Side-chain swaps in an antibody Fv directed at Mycoplasmopsis cytidine deaminase

The site on this cytidine deaminase from Mycoplasmopsis poses a problem of mixed chemistry. Its strands expose hydrophobic side chains beside lysines and acidic residues, so a binder must cover nonpolar surface without stranding the neighbouring charges. All structures here are models, and every gain, loss or lack of change is a computed estimate, not a measurement.

Target sequence: MNKIKKLQELLPKAYCPWSKFQVAAIAVDDQGREFYGVNCENAAFPSGLCAERSAFFGSVAYGGKVGHFKELYVMASVDKPTSPCAGCRQVITEFMPDDAIVTLYGQKGDQKVVFTVKELVPMPIRAEQIK

Starting Fv: VH: DVQLQESGPSLVKPSQTLSLTCSVTGDSVTGYYWSWIRKFPGNRLEYMGYVDSDGDTDYNPSLKSRISITRDTSKNQYYLDLNSVTTEDTATYYCANISRGYWGQGTLVTVSA VL: DIVLTQSPATLSVTPGNSVSLSCRASQSIYEFLHWYQQKSHESPRLLIKFADVPASGIPSRFSGSGSGTDFTLSINSVETEDFGMYFCQQSLNLPTTFGGGTKLEIK

Computed backbone of the complex, before any changes:
């Protein structure tokens, strides 16, 4: 309820004029403090920043402690839960311990997937492990 | 390191409220998802609901009018109340953090006169 | 609600042989299907997450496959401790739901 509603309020704040693909994130530290992020695109796409990184990187200036985040919530503007990209997964492992959780919501909040951080790192790689 | 343990009565009379406690050690009930699941005598498993990190709940629609899941952060416990029970509510009840793979041992609750 | 249909309901096997257990979802759940083992008087034990990822400490004779609607749990060279109930569970749609189970028993 509270996380889903907050993510839905954050989604339209994303700056995504090229893709129209909105993403919002809430990073929660071990003291329960919440740090918000939305994706921000750039005309030079590699200069854009995903919602997860926006939440984590911004948190440091406001007292967020790297390695001390226990929960991450992510919602994209599609009905299916969307997993973080490879670059965001590396950042997730820096800010969150292996047993912390990542919850991915579809935009309506009726579909949800929960991963531990340890599980999230190997998900797409299991296909690559076969290569 | 995370452990969950169910406690409560093993016998409840029809029309009464079934009340169970889950005691959690090794982690705080103020984070994650803390669920109740039950297994009926025919080996059918049913998700009942959870309480989340904000203290908000999600209930199986089949139970929504009868179920309440609450928590006490000072005791690091969360609770199940199931109202107006019938003999069809006889089951083994588990508390669990499903996504992280932690389950209690289960407690059999029999509903009979 | 997403219905998970497990088959067969009972599977009799001689230890040392290999078996496959089926779980079918009423609509696509992508890879968000998990497998549990439950022996008499025990809690469910997570075997496989996300269709094909073994849980920590699970013997290599257990493996999972499938996506979408059709999923399989395979047990290579069944051992005597493997007998019991096996359940699949979907975690995509609320409420989360379980299959009816497959009983694996000695032949």
């Amino acid at each position: 309820m509270n996380k889903i509603k907050k993510l839905q309020e954050l989604l339209p704040k994303a700056y995504c004029p090229w893709s129209k693909f909105q993403v919002a994130a809430i990073a929660v530290d071990d003291q329960g403090r919440e740090f918000y992020g939305v994706n921000c695109e750039n005309a030079a796409f590699p200069s854009g920043l995903c919602a997860e990184r926006s939440a984590f990187f911004g948190s440091v200036a406001y007292g967020g402690k790297v390695g001390h985040f226990k929960e991450l919530y992510v919602m994209a503007s599609v009905d299916k839960p969307t997993s973080p990209c490879a670059g965001c997964r590396q950042v997730i492992t820096e800010f969150m311990p292996d047993d912390a959780i990542v919850t991915l919501y579809g935009q309506k909040g009726d579909q949800k997937v929960v991963f531990t951080v340890k599980e999230l790192v190997p998900m797409p790689i299991r296909a690559e492990q076969i290569k | 390191d995370v452990q969950l343990q169910e406690s409560g009565p093993s016998l409840v009379k029809p029309s009464q409220t079934l009340s169970l406690t889950c005691s959690v050690t090794g982690d705080s009930v103020t984070g994650y998802y803390w669920s109740w699941i039950r297994k009926f005598p025919g080996n059918r498993l049913e998700y009942m609901g959870y309480v989340d990190s904000d203290g908000d709940t999600d209930y199986n629609p089949s139970l929504k009018s009868r179920i309440s899941i609450t928590r006490d952060t000072s005791k690091n416990q969360y609770y199940l109340d199931l109202n107006s029970v019938t003999t069809e509510d006889t089951a083994t009840y588990y508390c669990a953090n499903i996504s992280r793979g932690y389950w209690g041992q289960g407690t059999l609750v029999t509903v009979s006169a | 609600d997403i219905v998970l249909t497990q088959s067969p309901a009972t599977l009799s096997v001689t230890p040392g042989n290999s078996v496959s257990l089926s779980c079918r979802a009423s609509q696509s759940i992508y890879e968000f299907l998990h497998w549990y083992q439950q022996k008499s008087h025990e809690s469910p034990r997570l075997l496989i997450k996300f269709a094909d990822v073994p849980a920590s400490g699970i013997p290599s004779r257990f493996s999972g496959s499938g996506s979408g609607t059709d999923f399989t749990l395979s047990i290579n060279s069944v051992e005597t401790e493997d007998f019991g109930m096996y359940f699949c569970q979907q975690s995509l749609n609320l409420p989360t739901t379980f299959g009816g189970g497959t009983k694996l028993e000695i032949k």

Binder residues carry H: for the heavy chain or L: for the light chain, and unprefixed residues belong to the target. Numbering runs sequentially along each chain. Each variant is built on, and compared with, the best design so far, called the incumbent.

The first variant, H:Y32F, removes the hydroxyl from a CDR-H1 tyrosine that packs against Ile101 and hydrogen-bonds through its backbone to Glu71. Predicted affinity falls. The complex cannot be modelled reliably, so the cause is unclear.

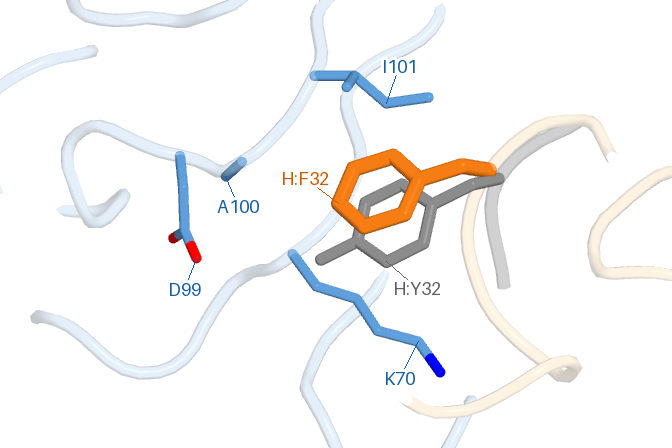
H:Y32F overlaid on the earlier pose near Lys70, Asp99 and Ile101, with the old side chain gray, the new one orange and target residues blue. The close-ups each come from a single predicted structure, whose polar contacts are dashed; the text goes by what most predictions agree on, which may be fewer bonds.

H:S99K and L:F50W enlarge a CDR-H3 serine lying against Val114 and a CDR-L2 phenylalanine resting on Phe115 and Glu119. The variant ranks lower, and its placement is uncertain. Either larger side chain might crowd the interface.

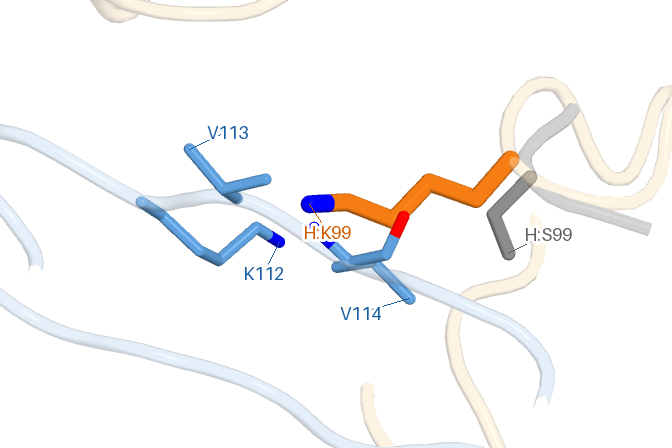
H:S99K overlaid on the earlier pose beside Lys112, Val113 and Val114.

H:T30Y replaces a CDR-H1 threonine that grazes Lys70, while H:S99G removes the side chain touching Val114. The pair is predicted to be harmful. No dependable structure emerges, although glycine could plausibly cost packing and loosen the loop.

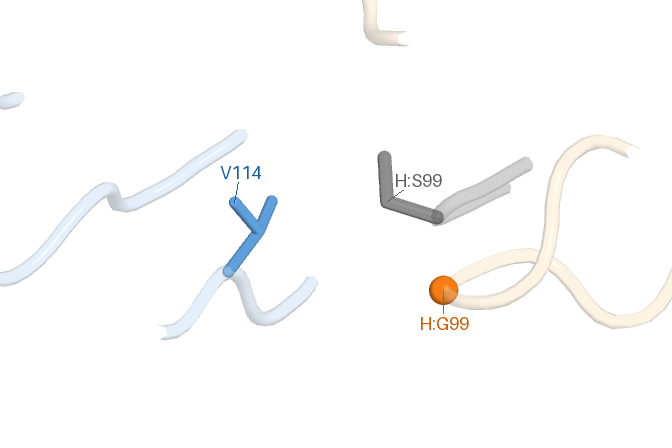
H:S99G and the target's Val114.

L:E31D shortens a CDR-L1 glutamate that has no lasting contact with the target. This variant is predicted to bind more weakly. Its pose is unsettled, and the contacts offer no explanation.

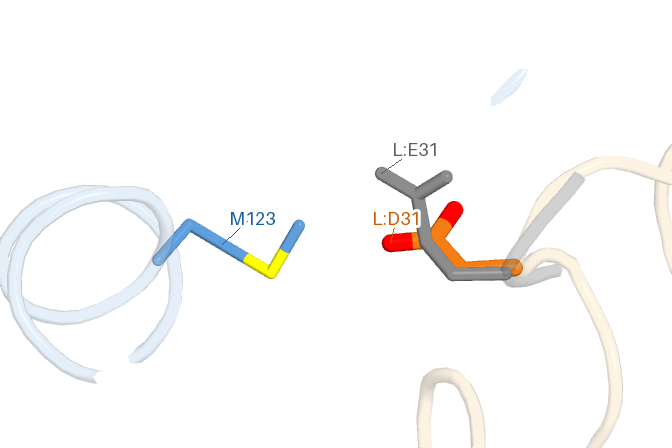
L:E31D overlaid on the earlier pose near Met123.

In CDR-L3, L:N93M replaces an asparagine that packs against and hydrogen-bonds to Gln111, and L:L94I alters a leucine that just brushes Asp110. Predicted affinity rises, and this variant becomes the incumbent. L:Met93 keeps the packing without the hydrogen bond, while L:Ile94 lightly touches Gly109 and Asp110. Nonpolar fit along this target loop may matter more than the lost bond, but neither swap can be credited alone.

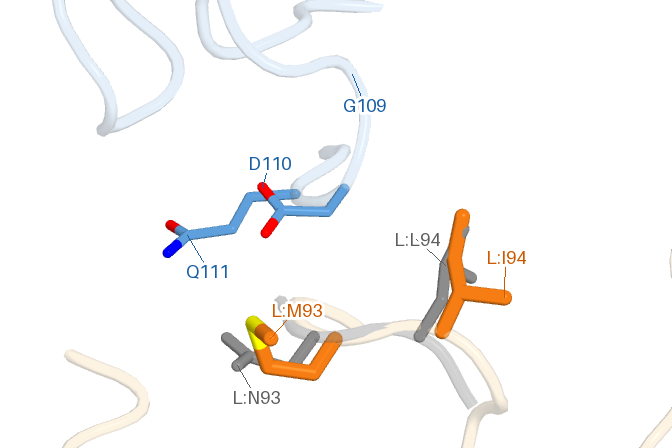
L:N93M and L:L94I beside Gly109, Asp110 and Gln111.

H:Y32F is now made in the new incumbent, where the tyrosine packs against Lys70 and Ile101 and retains its backbone bond to Glu71. The variant ranks lower. Phenylalanine preserves the packing, but the bond disappears. Since the backbone is chemically unchanged, a small shift of the loop is a likely cause.

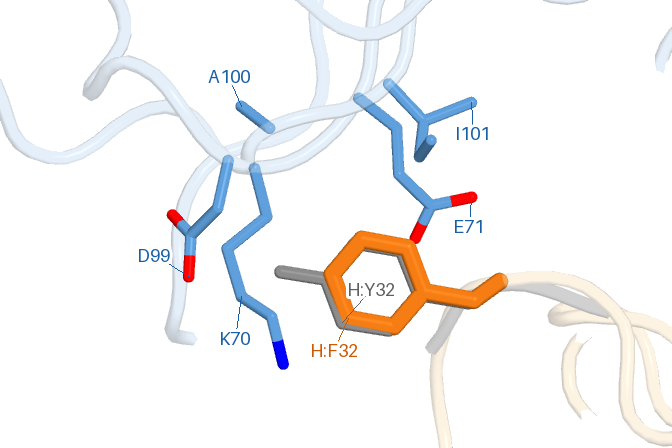
H:Y32F with Lys70, Glu71, Asp99 and Ile101.

L:F32L takes away a CDR-L1 ring that covers Val113. It comes with L:L92Y, at a CDR-L3 leucine that contacts Pro81 and Gln111 and forms a backbone-to-backbone hydrogen bond with Lys112. Predicted affinity falls sharply, and no trustworthy pose is found. Shrinking one side chain while enlarging the other may spoil a close fit.

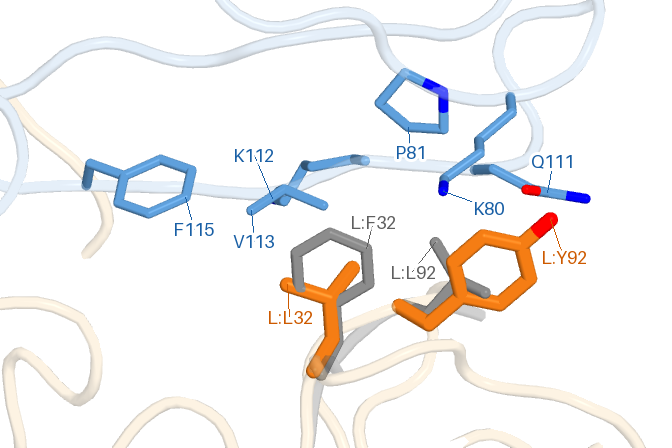
L:F32L and L:L92Y overlaid on the earlier pose near Pro81, Gln111, Lys112 and Val113.

L:Y30D puts an acid in place of the CDR-L1 tyrosine lying against Lys80. The swap is predicted to be harmless, with no clear gain, and the incumbent stays. L:Asp30 forms a salt bridge with Lys80, which may simply offset the lost ring packing.

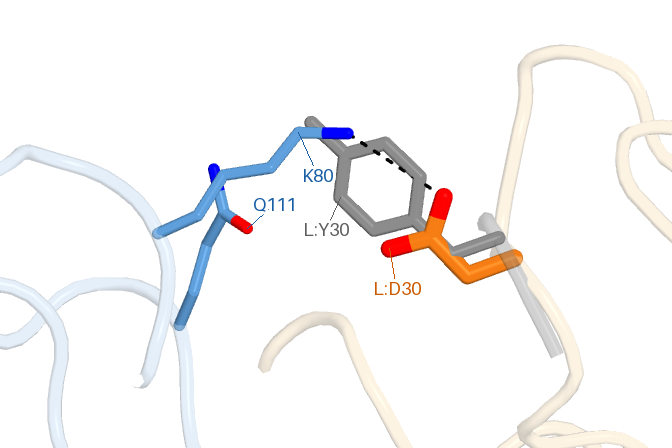
L:Y30D with Lys80 and Gln111.

H:Y32E and H:Y33Q replace both CDR-H1 tyrosines. The former touches Lys70, Glu71 and Ile101, and the latter packs against Ile101 and hydrogen-bonds to Thr103. The variant is predicted to bind much more weakly. Its geometry is unresolved, but losing both rings could leave Ile101 poorly covered, and an acid at H:32 may be repelled by Glu71.

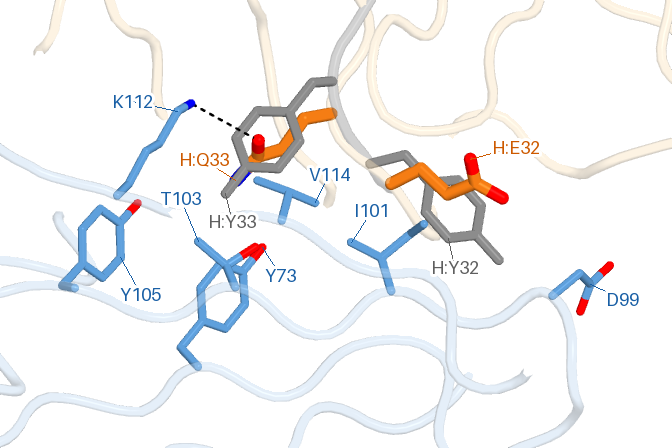
H:Y32E and H:Y33Q near Asp99, Ile101, Thr103 and Lys112.

In CDR-H2, H:Y50D replaces a tyrosine hydrogen-bonded to Lys112, and H:S53Y a serine hydrogen-bonded to Glu71 and Tyr73. Predicted affinity is about unchanged, so the incumbent is kept. H:Asp50 scarcely reaches Lys112, whereas H:Tyr53 spreads over Lys3, Val28, Gly32, Glu34, Glu71 and Tyr73 and hydrogen-bonds to Glu34. H:Asp52 also gains a salt bridge with Lys3. The new contacts may just compensate for the lost bonds.

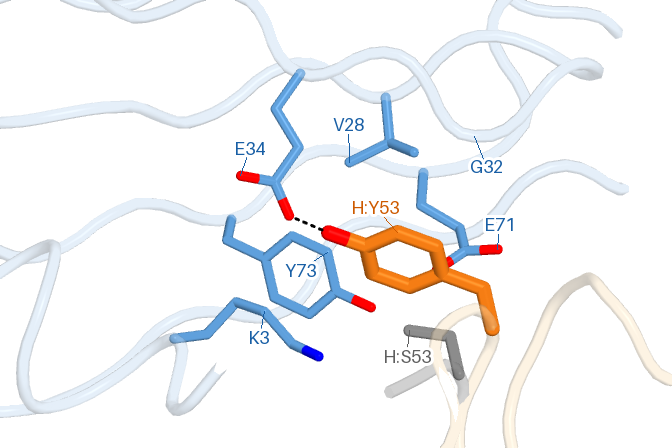
H:S53Y among Lys3, Val28, Gly32, Glu34, Glu71 and Tyr73.

H:S99V gives the serine beside Val114 a branched, nonpolar replacement. It is predicted to be harmful. Valine touches both Ile101 and Val114, but hydrogen bonds vanish between H:Tyr32 and Glu71, H:Tyr50 and Lys112, and H:Ser53 and Tyr73. With these neighbours, the added bulk seems to nudge the heavy chain out of position.

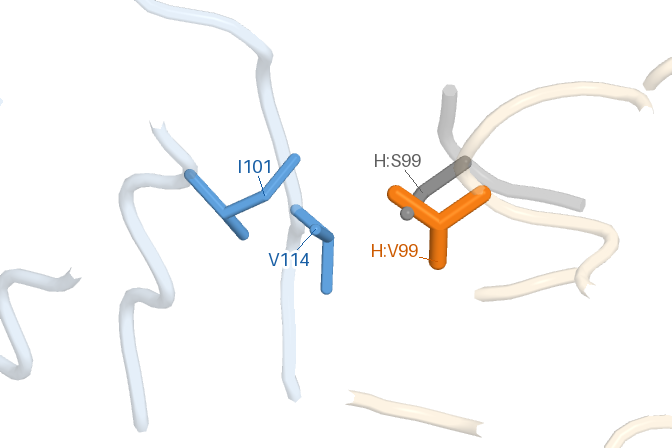
H:S99V with Ile101 and Val114.

H:S53M replaces the serine bonded to Glu71 and Tyr73. Alongside it, H:D54S removes an aspartate that touches Met1, forms a salt bridge with Lys3 and sits near the like charge of Glu34. The variant ranks lower. H:Met53 merely packs against Glu71, H:Ser54 hydrogen-bonds to Lys3, and H:Tyr32 trades Lys70 and Glu71 for Asp99. Any relief of repulsion apparently fails to repay the weakened polar network.

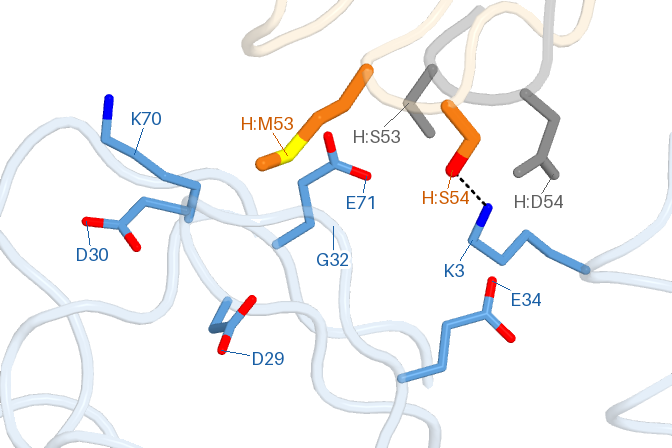
H:S53M and H:D54S near Lys3, Glu34, Lys70 and Glu71.

L:F32W enlarges the ring on Val113, and L:L92Q makes the leucine against Pro81 and Gln111 polar. Predicted affinity falls steeply, leaving no credible docked arrangement. Both pairs tried at these positions suggest a patch sensitive to shape, though neither shows which position matters more.

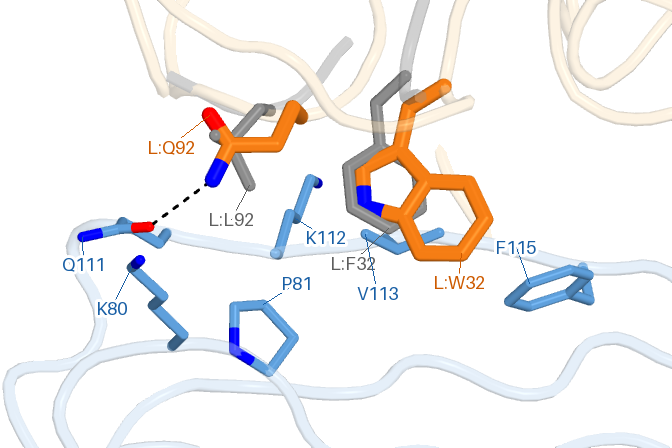
L:F32W and L:L92Q near Pro81, Gln111, Lys112 and Val113.

H:R100Y replaces the CDR-H3 arginine that forms a salt bridge with Asp99, hydrogen-bonds to its backbone and packs against Ile101. The variant ranks far lower and cannot be placed with confidence. Tyrosine probably cannot match a side chain that offers both a long nonpolar stem and a charged, hydrogen-donating tip.

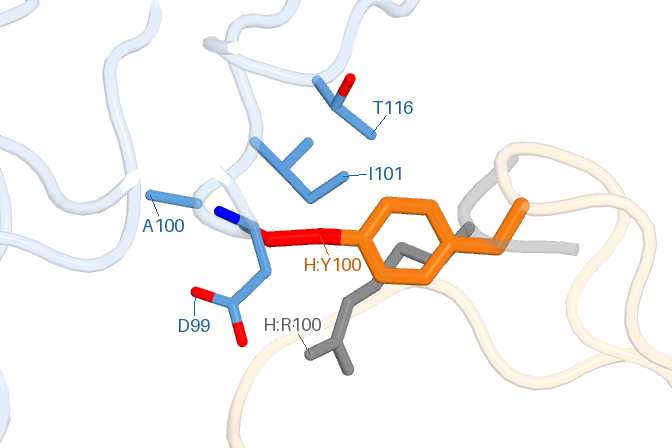
H:R100Y with Asp99, Ala100, Ile101 and Thr116.

H:Y32F is paired with H:Y33E, changing the tyrosine on Lys70, Glu71 and Ile101 and its neighbour on Ile101 and Thr103. The variant is predicted to bind much more tightly and becomes the incumbent. H:Glu33 forms a salt bridge with Lys112, and H:Phe32 now lies against Tyr73, Ile101 and Val114. H:Ser53 loses its bond to Tyr73, and H:Ser99 draws back from Val114. Because H:Y32F alone ranks lower, the gain needs the glutamate, either by itself or in combination. It may both pair with the lysine and free room for the phenyl ring.

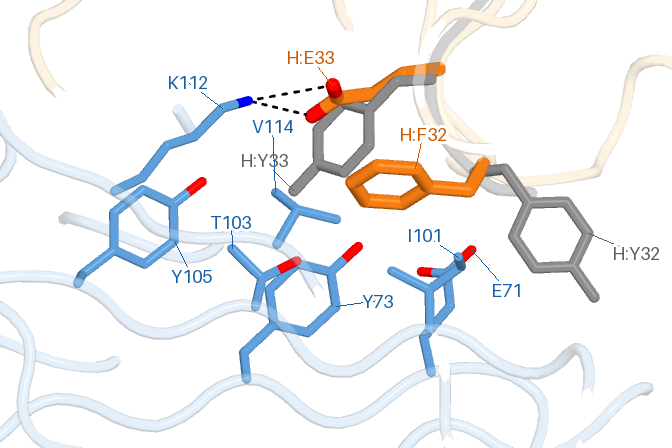
H:Y32F and H:Y33E with Tyr73, Ile101, Lys112 and Val114.

H:S99V is made in this background, where the serine only skims Val114. Predicted affinity rises, and the swap is kept. Valine restores packing against Val114, and the hydrogen bonds lost with this swap earlier are not among the costs, although L:Lys49 no longer packs against Glu119. The remodelled CDR-H1 has probably left space that valine can fill.

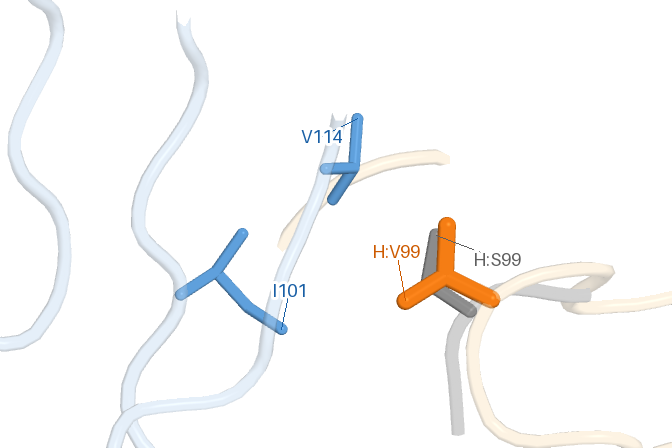
H:S99V beside Ile101 and Val114.

This last variant is the best overall. It carries H:Y32F, H:Y33E, H:S99V, L:N93M and L:L94I, ranks far higher than the starting Fv, and has a confidently modelled interface.

Final Fv: VH: DVQLQESGPSLVKPSQTLSLTCSVTGDSVTGFEWSWIRKFPGNRLEYMGYVDSDGDTDYNPSLKSRISITRDTSKNQYYLDLNSVTTEDTATYYCANIVRGYWGQGTLVTVSA VL: DIVLTQSPATLSVTPGNSVSLSCRASQSIYEFLHWYQQKSHESPRLLIKFADVPASGIPSRFSGSGSGTDFTLSINSVETEDFGMYFCQQSLMIPTTFGGGTKLEIK

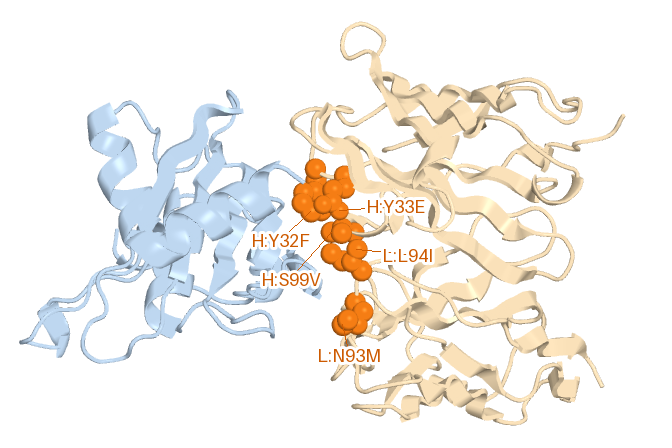
The final complex, with the target pale blue, the binder pale orange and side chains that differ from the start as orange spheres.

The predictions favor nonpolar cover of Ile101 and Val114, bordered by matched charges. In the heavy chain, this means a phenyl ring at H:32 together with an acid at H:33 for Lys112, a small branched side chain at H:99 once that pair is present, and arginine at H:100 for Asp99. The best model also retains hydrogen bonds from H:Tyr50 to Lys112 and H:Ser53 to Glu71, and the salt bridge from H:Asp54 to Lys3.

In the light chain, the predictions favor keeping L:Phe32 on Val113, L:Phe50 on Phe115 and L:Leu92 on Pro81, with L:Lys49 opposite Glu119. Nonpolar residues at L:93 and L:94 suit the stretch from Asp110 to Lys112, and L:30 accepts either tyrosine or aspartate against Lys80. They argue against removing both CDR-H1 rings, replacing the arginine with tyrosine, reshaping L:32 and L:92 together, shortening L:Glu31, and introducing H:Phe32 or H:Val99 while H:Tyr33 remains.